# Nanobody swaps against a Streptomyces heme-binding protein

Target, a heme-binding protein from Streptomyces: MSNIYQPVLISHQAALQIVTSVIAEGSRRGLRLVATVVDPSLQVVAFCRADGANPLNAGSSRRAAKTACADDRPSGWMSDHDAIVLALAAGNEETNMRGGLPIRFDGVLVGGLGVGGAAPDDNEAVARAALSSVDADDPMSVA

Starting nanobody (both chains are numbered sequentially): QVQLVESGGGLVQPGRSLRLSCAASGYTVSTGSMAWYRQAPGKQRELVASIGTQGKTKYADSVKGRFTISRDNGKNTVYLQMNSLKPEDTAVYYCNVRFAGYWGQGTQVTVSS

Folding the sequences together gives this model.
Amino acid sequence: MSNIYQPVLISHQAALQIVTSVIAEGSRRGLRLVATVVDPSLQVVAFCRADGANPLNAGSSRRAAKTACADDRPSGWMSDHDAIVLALAAGNEETNMRGGLPIRFDGVLVGGLGVGGAAPDDNEAVARAALSSVDADDPMSVA
Amino acid sequence: QVQLVESGGGLVQPGRSLRLSCAASGYTVSTGSMAWYRQAPGKQRELVASIGTQGKTKYADSVKGRFTISRDNGKNTVYLQMNSLKPEDTAVYYCNVRFAGYWGQGTQVTVSS
Repeated sequence: MSNIYQPVLISHQAALQIVTSVIAEGSRRGLRLVATVVDPSLQVVAFCRADGANPLNAGSSRRAAKTACADDRPSGWMSDHDAIVLALAAGNEETNMRGGLPIRFDGVLVGGLGVGGAAPDDNEAVARAALSSVDADDPMSVA
Repeated sequence: QVQLVESGGGLVQPGRSLRLSCAASGYTVSTGSMAWYRQAPGKQRELVASIGTQGKTKYADSVKGRFTISRDNGKNTVYLQMNSLKPEDTAVYYCNVRFAGYWGQGTQVTVSS
């Protein structure tokens, strides 16, 4: 038994490519989006806000990334009641908005991606598409 | 507007080869994971091959060693080289940008005597 462990974290190169891909995919869809990538400690590794995107979505993208990473599942699964209670318990660091996806490579969780700035379904669809840019596991496939 | 146009399908005898092409417009094939799927009559669509942005390829077990996916970034085109074709390979073949929901219209491949 070891007194230390070595977590696996997303690299900044992959994180930057992901947020860039979100902006590009948003542009192809006519959307001005905001994207955040966090590592497993829920620290921001990369962030990008499209020119003209609503700046309030910086917070929503960050919370979606943290929620998806912490829960290791897409954000937006809670009941309305639990969403309020858990947001208060987490100091407003969680969200029940769709747009957050876990980032996995070969089954290993390395971070989370959050997208904001459009309707929840569109945010999630763009997030999924952007994970293709780094050949990440599809977070929406059935294992 | 994203368009994927498949070509190169046809009727061939078992053991022969075909090369499918997928010409993309409105999407740069080097920036995403590209894939070929196939759907035989009455069957679910299945992944045949994929190629990632860094060149990593994956294949269905049924085609491994016989099929090769490749990409020509200069022509913005993805290829599927299909060798040693079998009747079981008969299907409509679709080009796809993985996870993004962009699909071609498909090209028919028929392998029979």

All structures and outcomes here come from computation, and none was measured in an experiment.

## Trial 1: T31→E

The computed result for T31→E is tighter binding to the target. The starting nanobody has no reliable placement, so there are no old contacts to compare. With the swap, E31 in CDR1 lightly brushes the target's R28 and S133. A carboxylate near an arginine is a plausible attraction, although contact this faint doesn't establish the cause. This design becomes the template, the best so far and the base for further swaps.

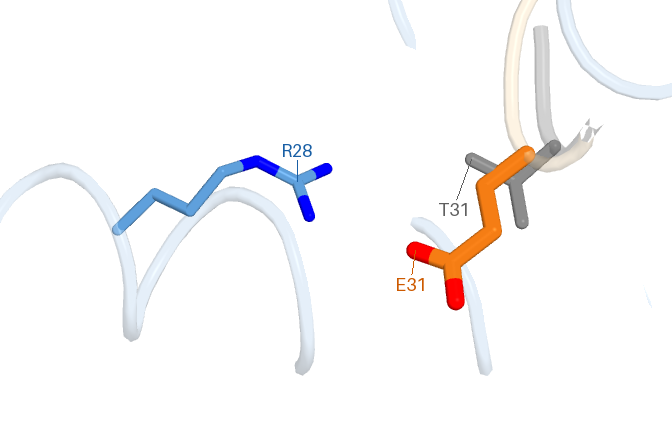
T31→E near the target's R28, with the old side chain in gray, the new one in orange and target residues in blue. The close-ups each come from a single predicted structure, whose polar contacts are dashed; the description keeps to bonds found in a majority of the models.

## Trial 2: F99→M

Under F99→M, predicted binding is better. F99 in CDR3 rests against the target's R128, S132 and D138. Methionine keeps those neighbors, also reaches L131, and forms a backbone-to-backbone hydrogen bond with the target's A129.

Nearby, the binder's A100 settles against A129, and its S33 trades simple contact with the target's S132 for hydrogen bonds through its own backbone. My reading is that a flexible hydrophobic chain fits along this helix better than a rigid ring, letting the backbones meet. M99 joins the template.

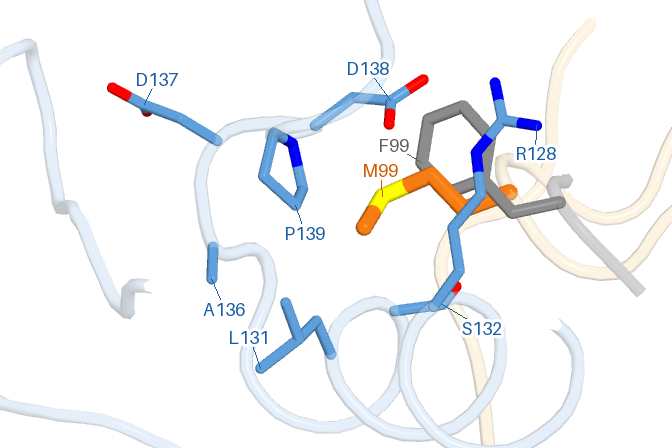
F99→M among the target's R128, L131, S132 and D138.

## Trial 3: K58→R

When it comes to K58→R, modelled binding gets better. K58 in CDR2 only grazes the target's D106, and R58 has no consistent partner at all. The binder's E31 also loses a salt bridge to the target's R28 that it had in the template. These contacts don't explain the gain, but R58 is carried forward.

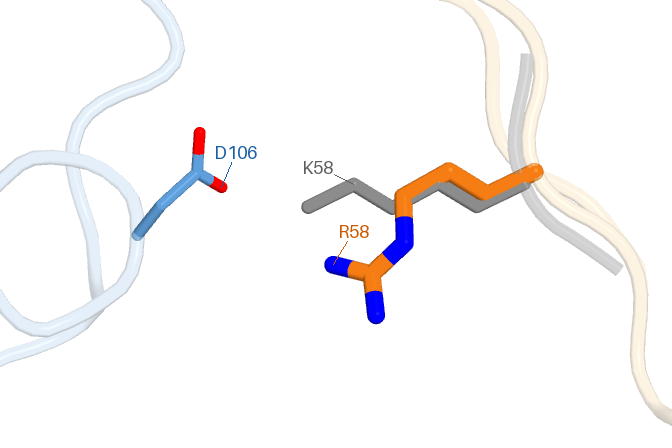
K58→R and the target's D106.

## Trial 4: Y27→M, S33→R and R98→W

Against the template, Y27→M, S33→R and R98→W together are computed to be strongly negative for binding. In CDR1, Y27 lies against the target's R28, which methionine hardly reaches. R33 gains a salt bridge to the target's D135 but loses the backbone-to-backbone bond with S132. In CDR3, W98 keeps the bond from its backbone to S132 and adds contact with the target's D138.

The binder's E31 also recovers its salt bridge to R28. The additions evidently don't cover the cost, though no single swap can be blamed. The template stays.

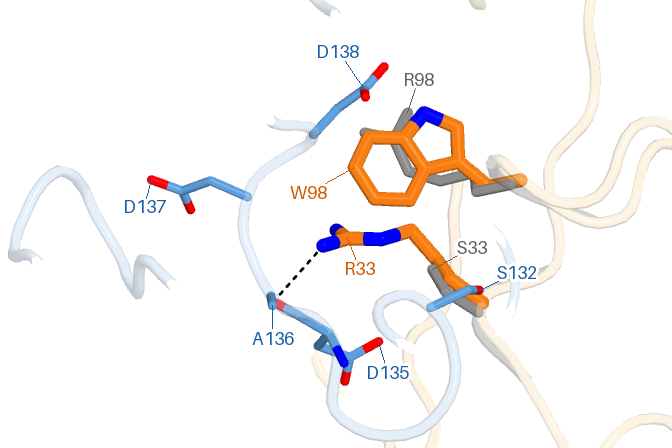
R98→W and S33→R beside the target's S132, D135 and D138.

## Trial 5: G52→S

The prediction for G52→S is weaker binding. G52 in CDR2 barely meets D135, which sits in a target loop. Serine makes fuller contact there, as does the neighboring binder residue T53. However, T53 loses its hydrogen bond to the backbone of the target's S133, and the binder's S33 loses its backbone-to-backbone bond with S132. In this setting, even a small side chain seems to shift the loops off useful bonds. The template keeps glycine.

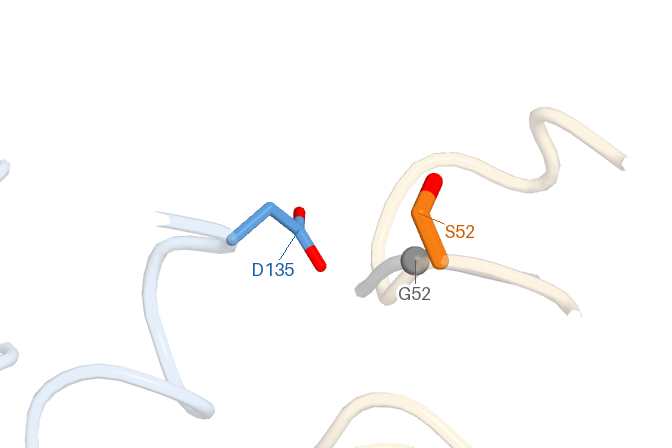
G52→S next to the target's D135.

## Trial 6: S33→K

With S33→K, binding is expected to be worse. Lysine preserves the bonds that the serine backbone makes to the target's S132, but its charge finds no partner, despite D135 nearby. The binder's E31 regains its salt bridge with the target's R28 while also approaching the like-charged E25. That repulsion, or a long chain held at the interface without a partner, may account for the loss. S33 stays.

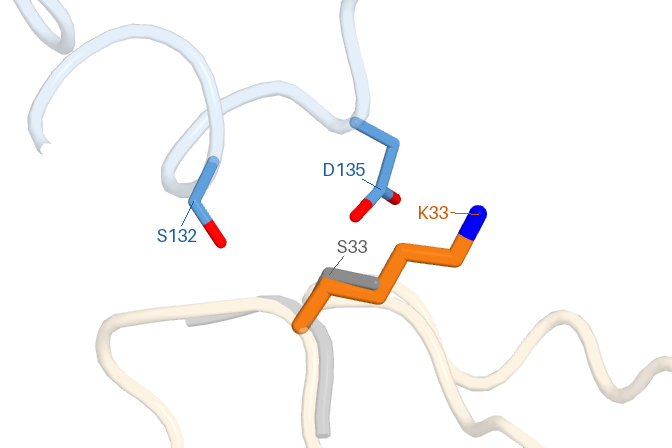
S33→K near the target's S132 and D135.

## Trial 7: A100→H

As for A100→H, predicted binding gets much worse. A100 in CDR3 touches the target's A129 and hydrogen-bonds through its backbone to R29, so it links two target helices. Histidine keeps the same contacts, which leaves the drop unexplained. One possibility is that a spot suited to a methyl group accommodates a polar ring poorly. The swap is dropped.

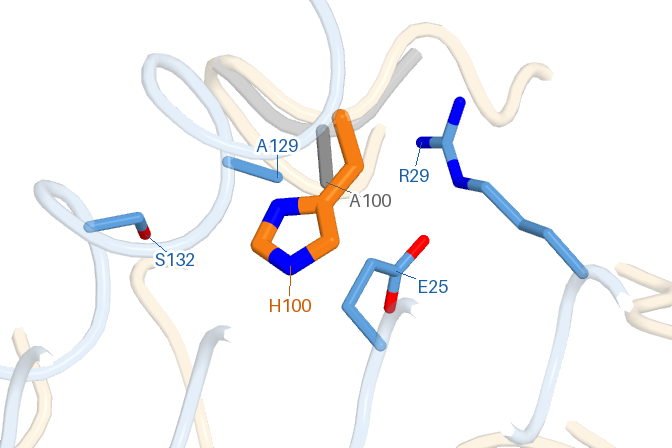
A100→H with the target's E25, R29, A129 and S132.

## Trial 8: M99→F

Compared with the template, M99→F is modelled as heavily negative for binding. Restoring phenylalanine loses the target's L131, the binder's A100 comes away from A129, and S33 gives up its hydrogen bonds to S132. A new bond from the backbone of the binder's Q54 to the target's D135 doesn't compensate. This mirrors trial 2 and supports the idea that methionine helps seat its neighbors too. M99 stays.

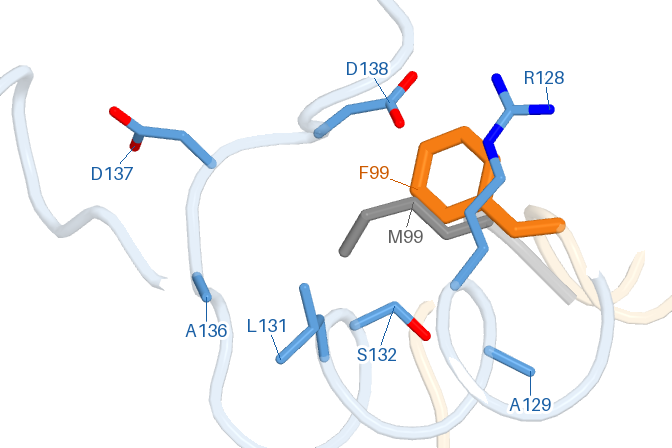
M99→F against the target's R128, A129, L131, S132 and D138.

## Trial 9: Y27→F

Computation gives weaker binding for Y27→F. Both rings lie against the target's R28, a common arrangement for aromatics and arginine, so the contacts show no cause. Only the hydroxyl is removed, and it may help the ring sit in this charged, exposed patch. The template keeps tyrosine.

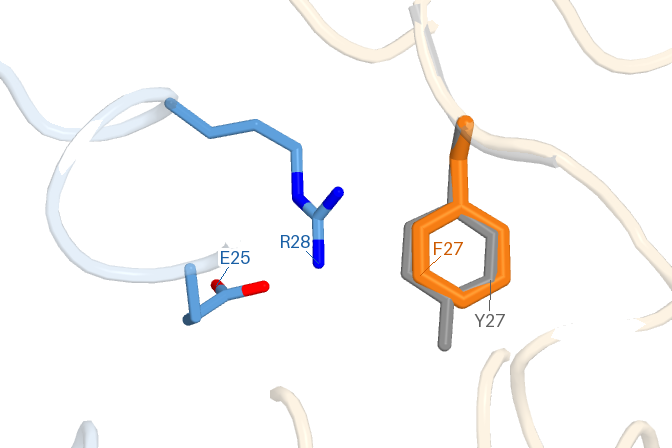
Y27→F beside the target's E25 and R28.

## Trial 10: G52→Y

Under G52→Y, expected binding is far worse. Tyrosine presses against the target's D135, where glycine made only glancing contact, and the binder's E31 regains its salt bridge to R28. Neither change explains a loss. Since serine cost less here, limited room is a reasonable guess. The template is unchanged.

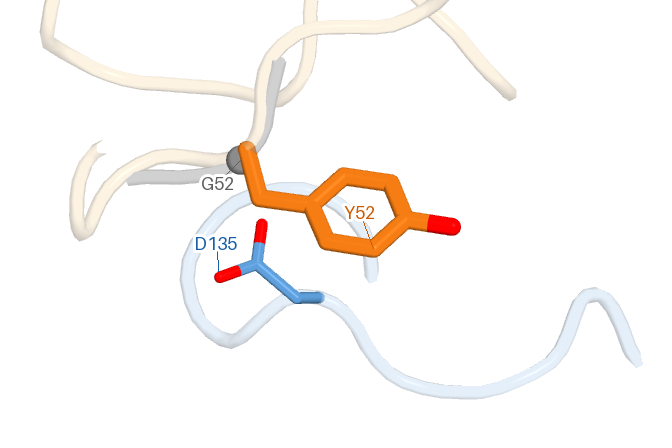
G52→Y next to the target's D135.

## Trial 11: S33→E

With S33→E, computed binding gets worse. Glutamate puts a negative charge close to the target's D135 and loses the backbone-to-backbone bond with S132. The binder's T53 lets go of the S133 backbone and leans on D135, while the E31 salt bridge to R28 returns.

Repulsion probably contributes, but lysine also lost here, so length may matter as well as charge. Serine is retained.

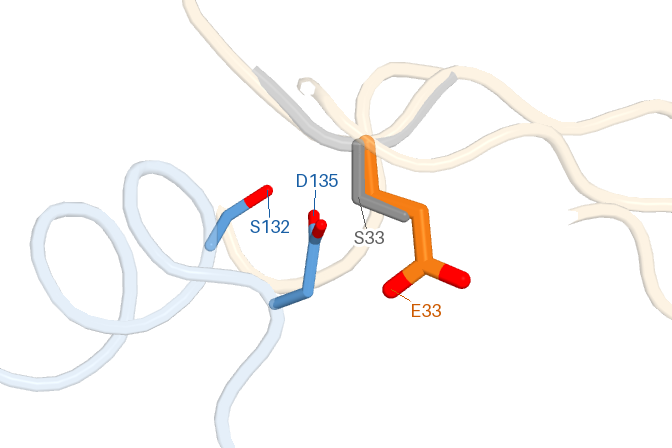
S33→E near the target's S132 and D135.

## Trial 12: Y27→F, T53→L and V97→A

Relative to the template, the predicted effect of Y27→F, T53→L and V97→A is sharply negative. The variant can't be placed reliably, so only the old contacts are known. Y27 lies on the target's R28, T53 touches S133 and bonds to its backbone, and V97 in CDR3 skims S132.

Leucine lacks the hydroxyl for T53's bond, and Y27→F was unfavorable alone, but the blame can't be divided among the swaps. None is kept.

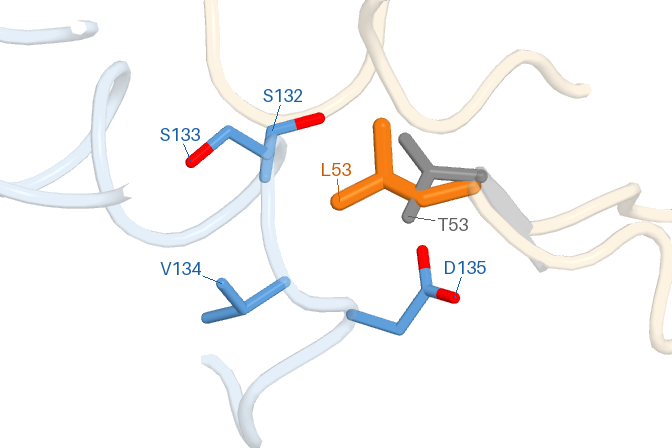
T53→L laid onto the template's pose, with the target's S132, S133, V134 and D135.

## Trial 13: E31→D, T53→R and M99→W

The computed outcome for E31→D, T53→R and M99→W is much weaker binding. No trustworthy complex emerges. Aspartate shortens a side chain that brushed the target's S133, arginine replaces the small hydroxyl-bearing residue bonded to that serine's backbone, and tryptophan brings a large ring to methionine's place by R128, L131, S132 and D138. Trial 8 makes the ring a suspect, without isolating it. The template stays.

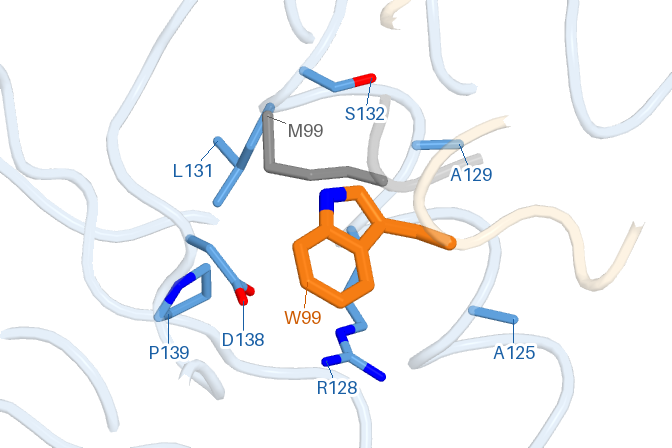
M99→W with the target's R128, A129, L131, S132 and D138.

## Trial 14: Y27→R

Under Y27→R, modelled binding is much worse. Tyrosine's contact with the target's R28 gives way to a design with no dependable binding position. Removing the ring and setting a positive charge beside another arginine could both contribute. Y27 is retained.

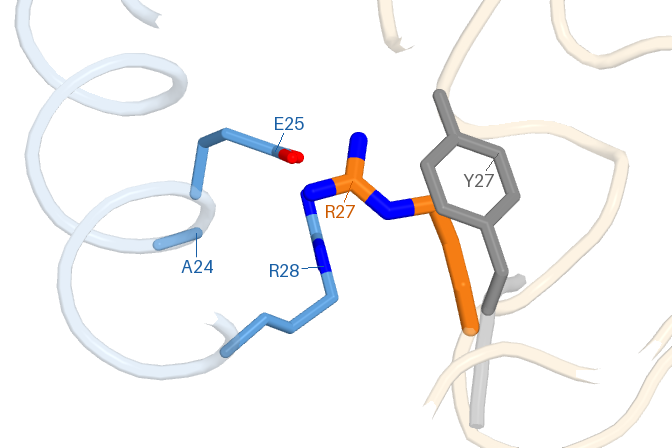
Y27→R laid onto the template's pose, with the target's A24, E25 and R28.

## Trial 15: Y102→Q

When it comes to Y102→Q, predicted binding gets far worse. Y102, at the end of CDR3, both lies against the target's E25 and hydrogen-bonds to it. With glutamine, the nanobody's placement becomes uncertain. Glutamine can also donate hydrogen bonds, so the ring's surface and reach probably matter. Y102 stays.

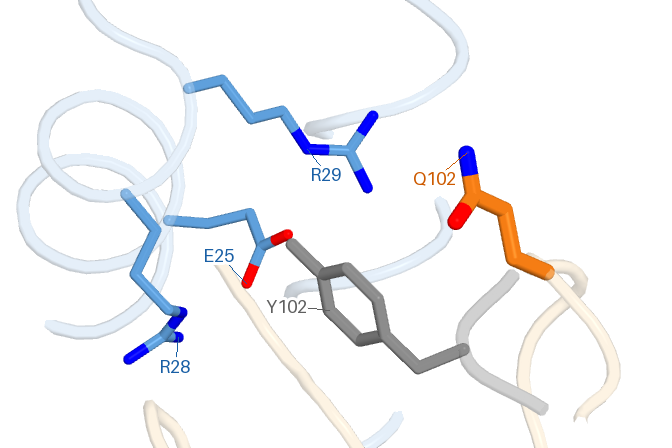
Y102→Q laid onto the template's pose, with the target's E25, R28 and R29.

## Trial 16: S33→T, G52→S and R58→K

Against the template, S33→T, G52→S and R58→K are computed to be positive for binding. T33 keeps serine's bonds to the target's S132, adds a side-chain bond to that residue's backbone, and both touches and hydrogen-bonds to D135. S52 fits against D135 more fully than glycine, and K58 forms a salt bridge with it, where arginine had no partner. The binder's E31 again pairs with R28.

Serine at 52 lost on its own, and lysine at 58 was earlier outdone by arginine. The three residues may cooperate around D135, or threonine may outweigh the other two; no variant separates these explanations. All three swaps are kept.

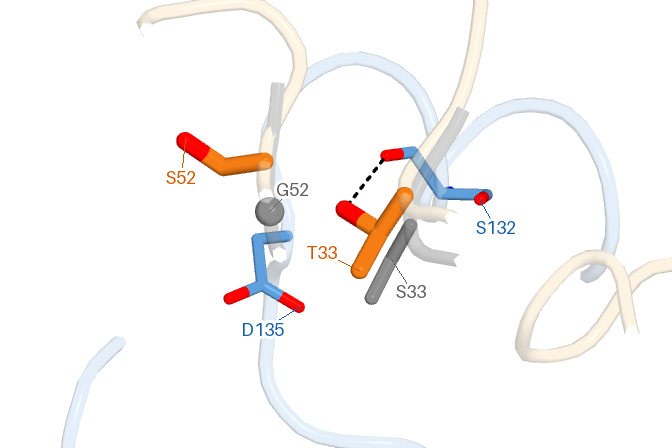
S33→T and G52→S beside the target's S132 and D135.

## What the target wants from a binder

The best design overall comes from trial 16: QVQLVESGGGLVQPGRSLRLSCAASGYTVSEGTMAWYRQAPGKQRELVASISTQGKTKYADSVKGRFTISRDNGKNTVYLQMNSLKPEDTAVYYCNVRMAGYWGQGTQVTVSS

It differs from the start by T31→E, S33→T, G52→S and F99→M, with a confidently modelled interface and far better predicted binding.

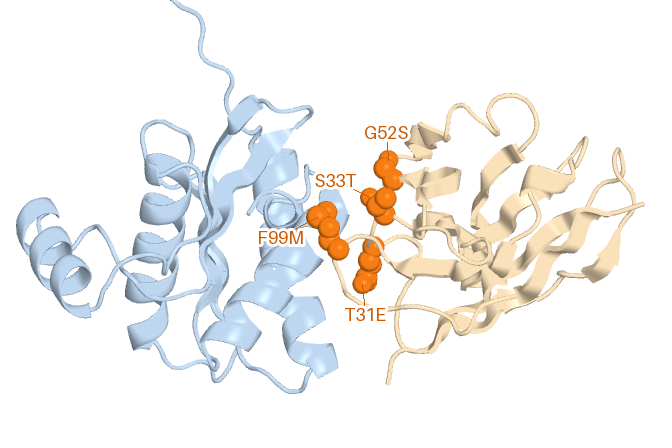
The final complex, with the target in pale blue, the binder in pale orange and side chains that differ from the start as orange spheres.

Along the target helix bearing E25, R28 and R29, the predictions favor tyrosines at binder positions 27 and 102, glutamate at 31 and a small alanine at 100. Along the helix from R128 to S133, they favor flexible, hydrophobic methionine at 99 and threonines at 33 and 53, with hydrogen bonds involving both backbones. The loop residue D135 is best served by small hydroxyl side chains at 33 and 52 combined with salt bridges from K58 and R98, the latter also bonding to the backbone of the target's A136.

The predictions disfavor rings at binder positions 52, 99 and 100, long charged side chains at 33, and replacing Y27 or Y102. An extra salt bridge is a poor guide by itself, since E31 pairs with R28 in several losing variants as well as in the best design.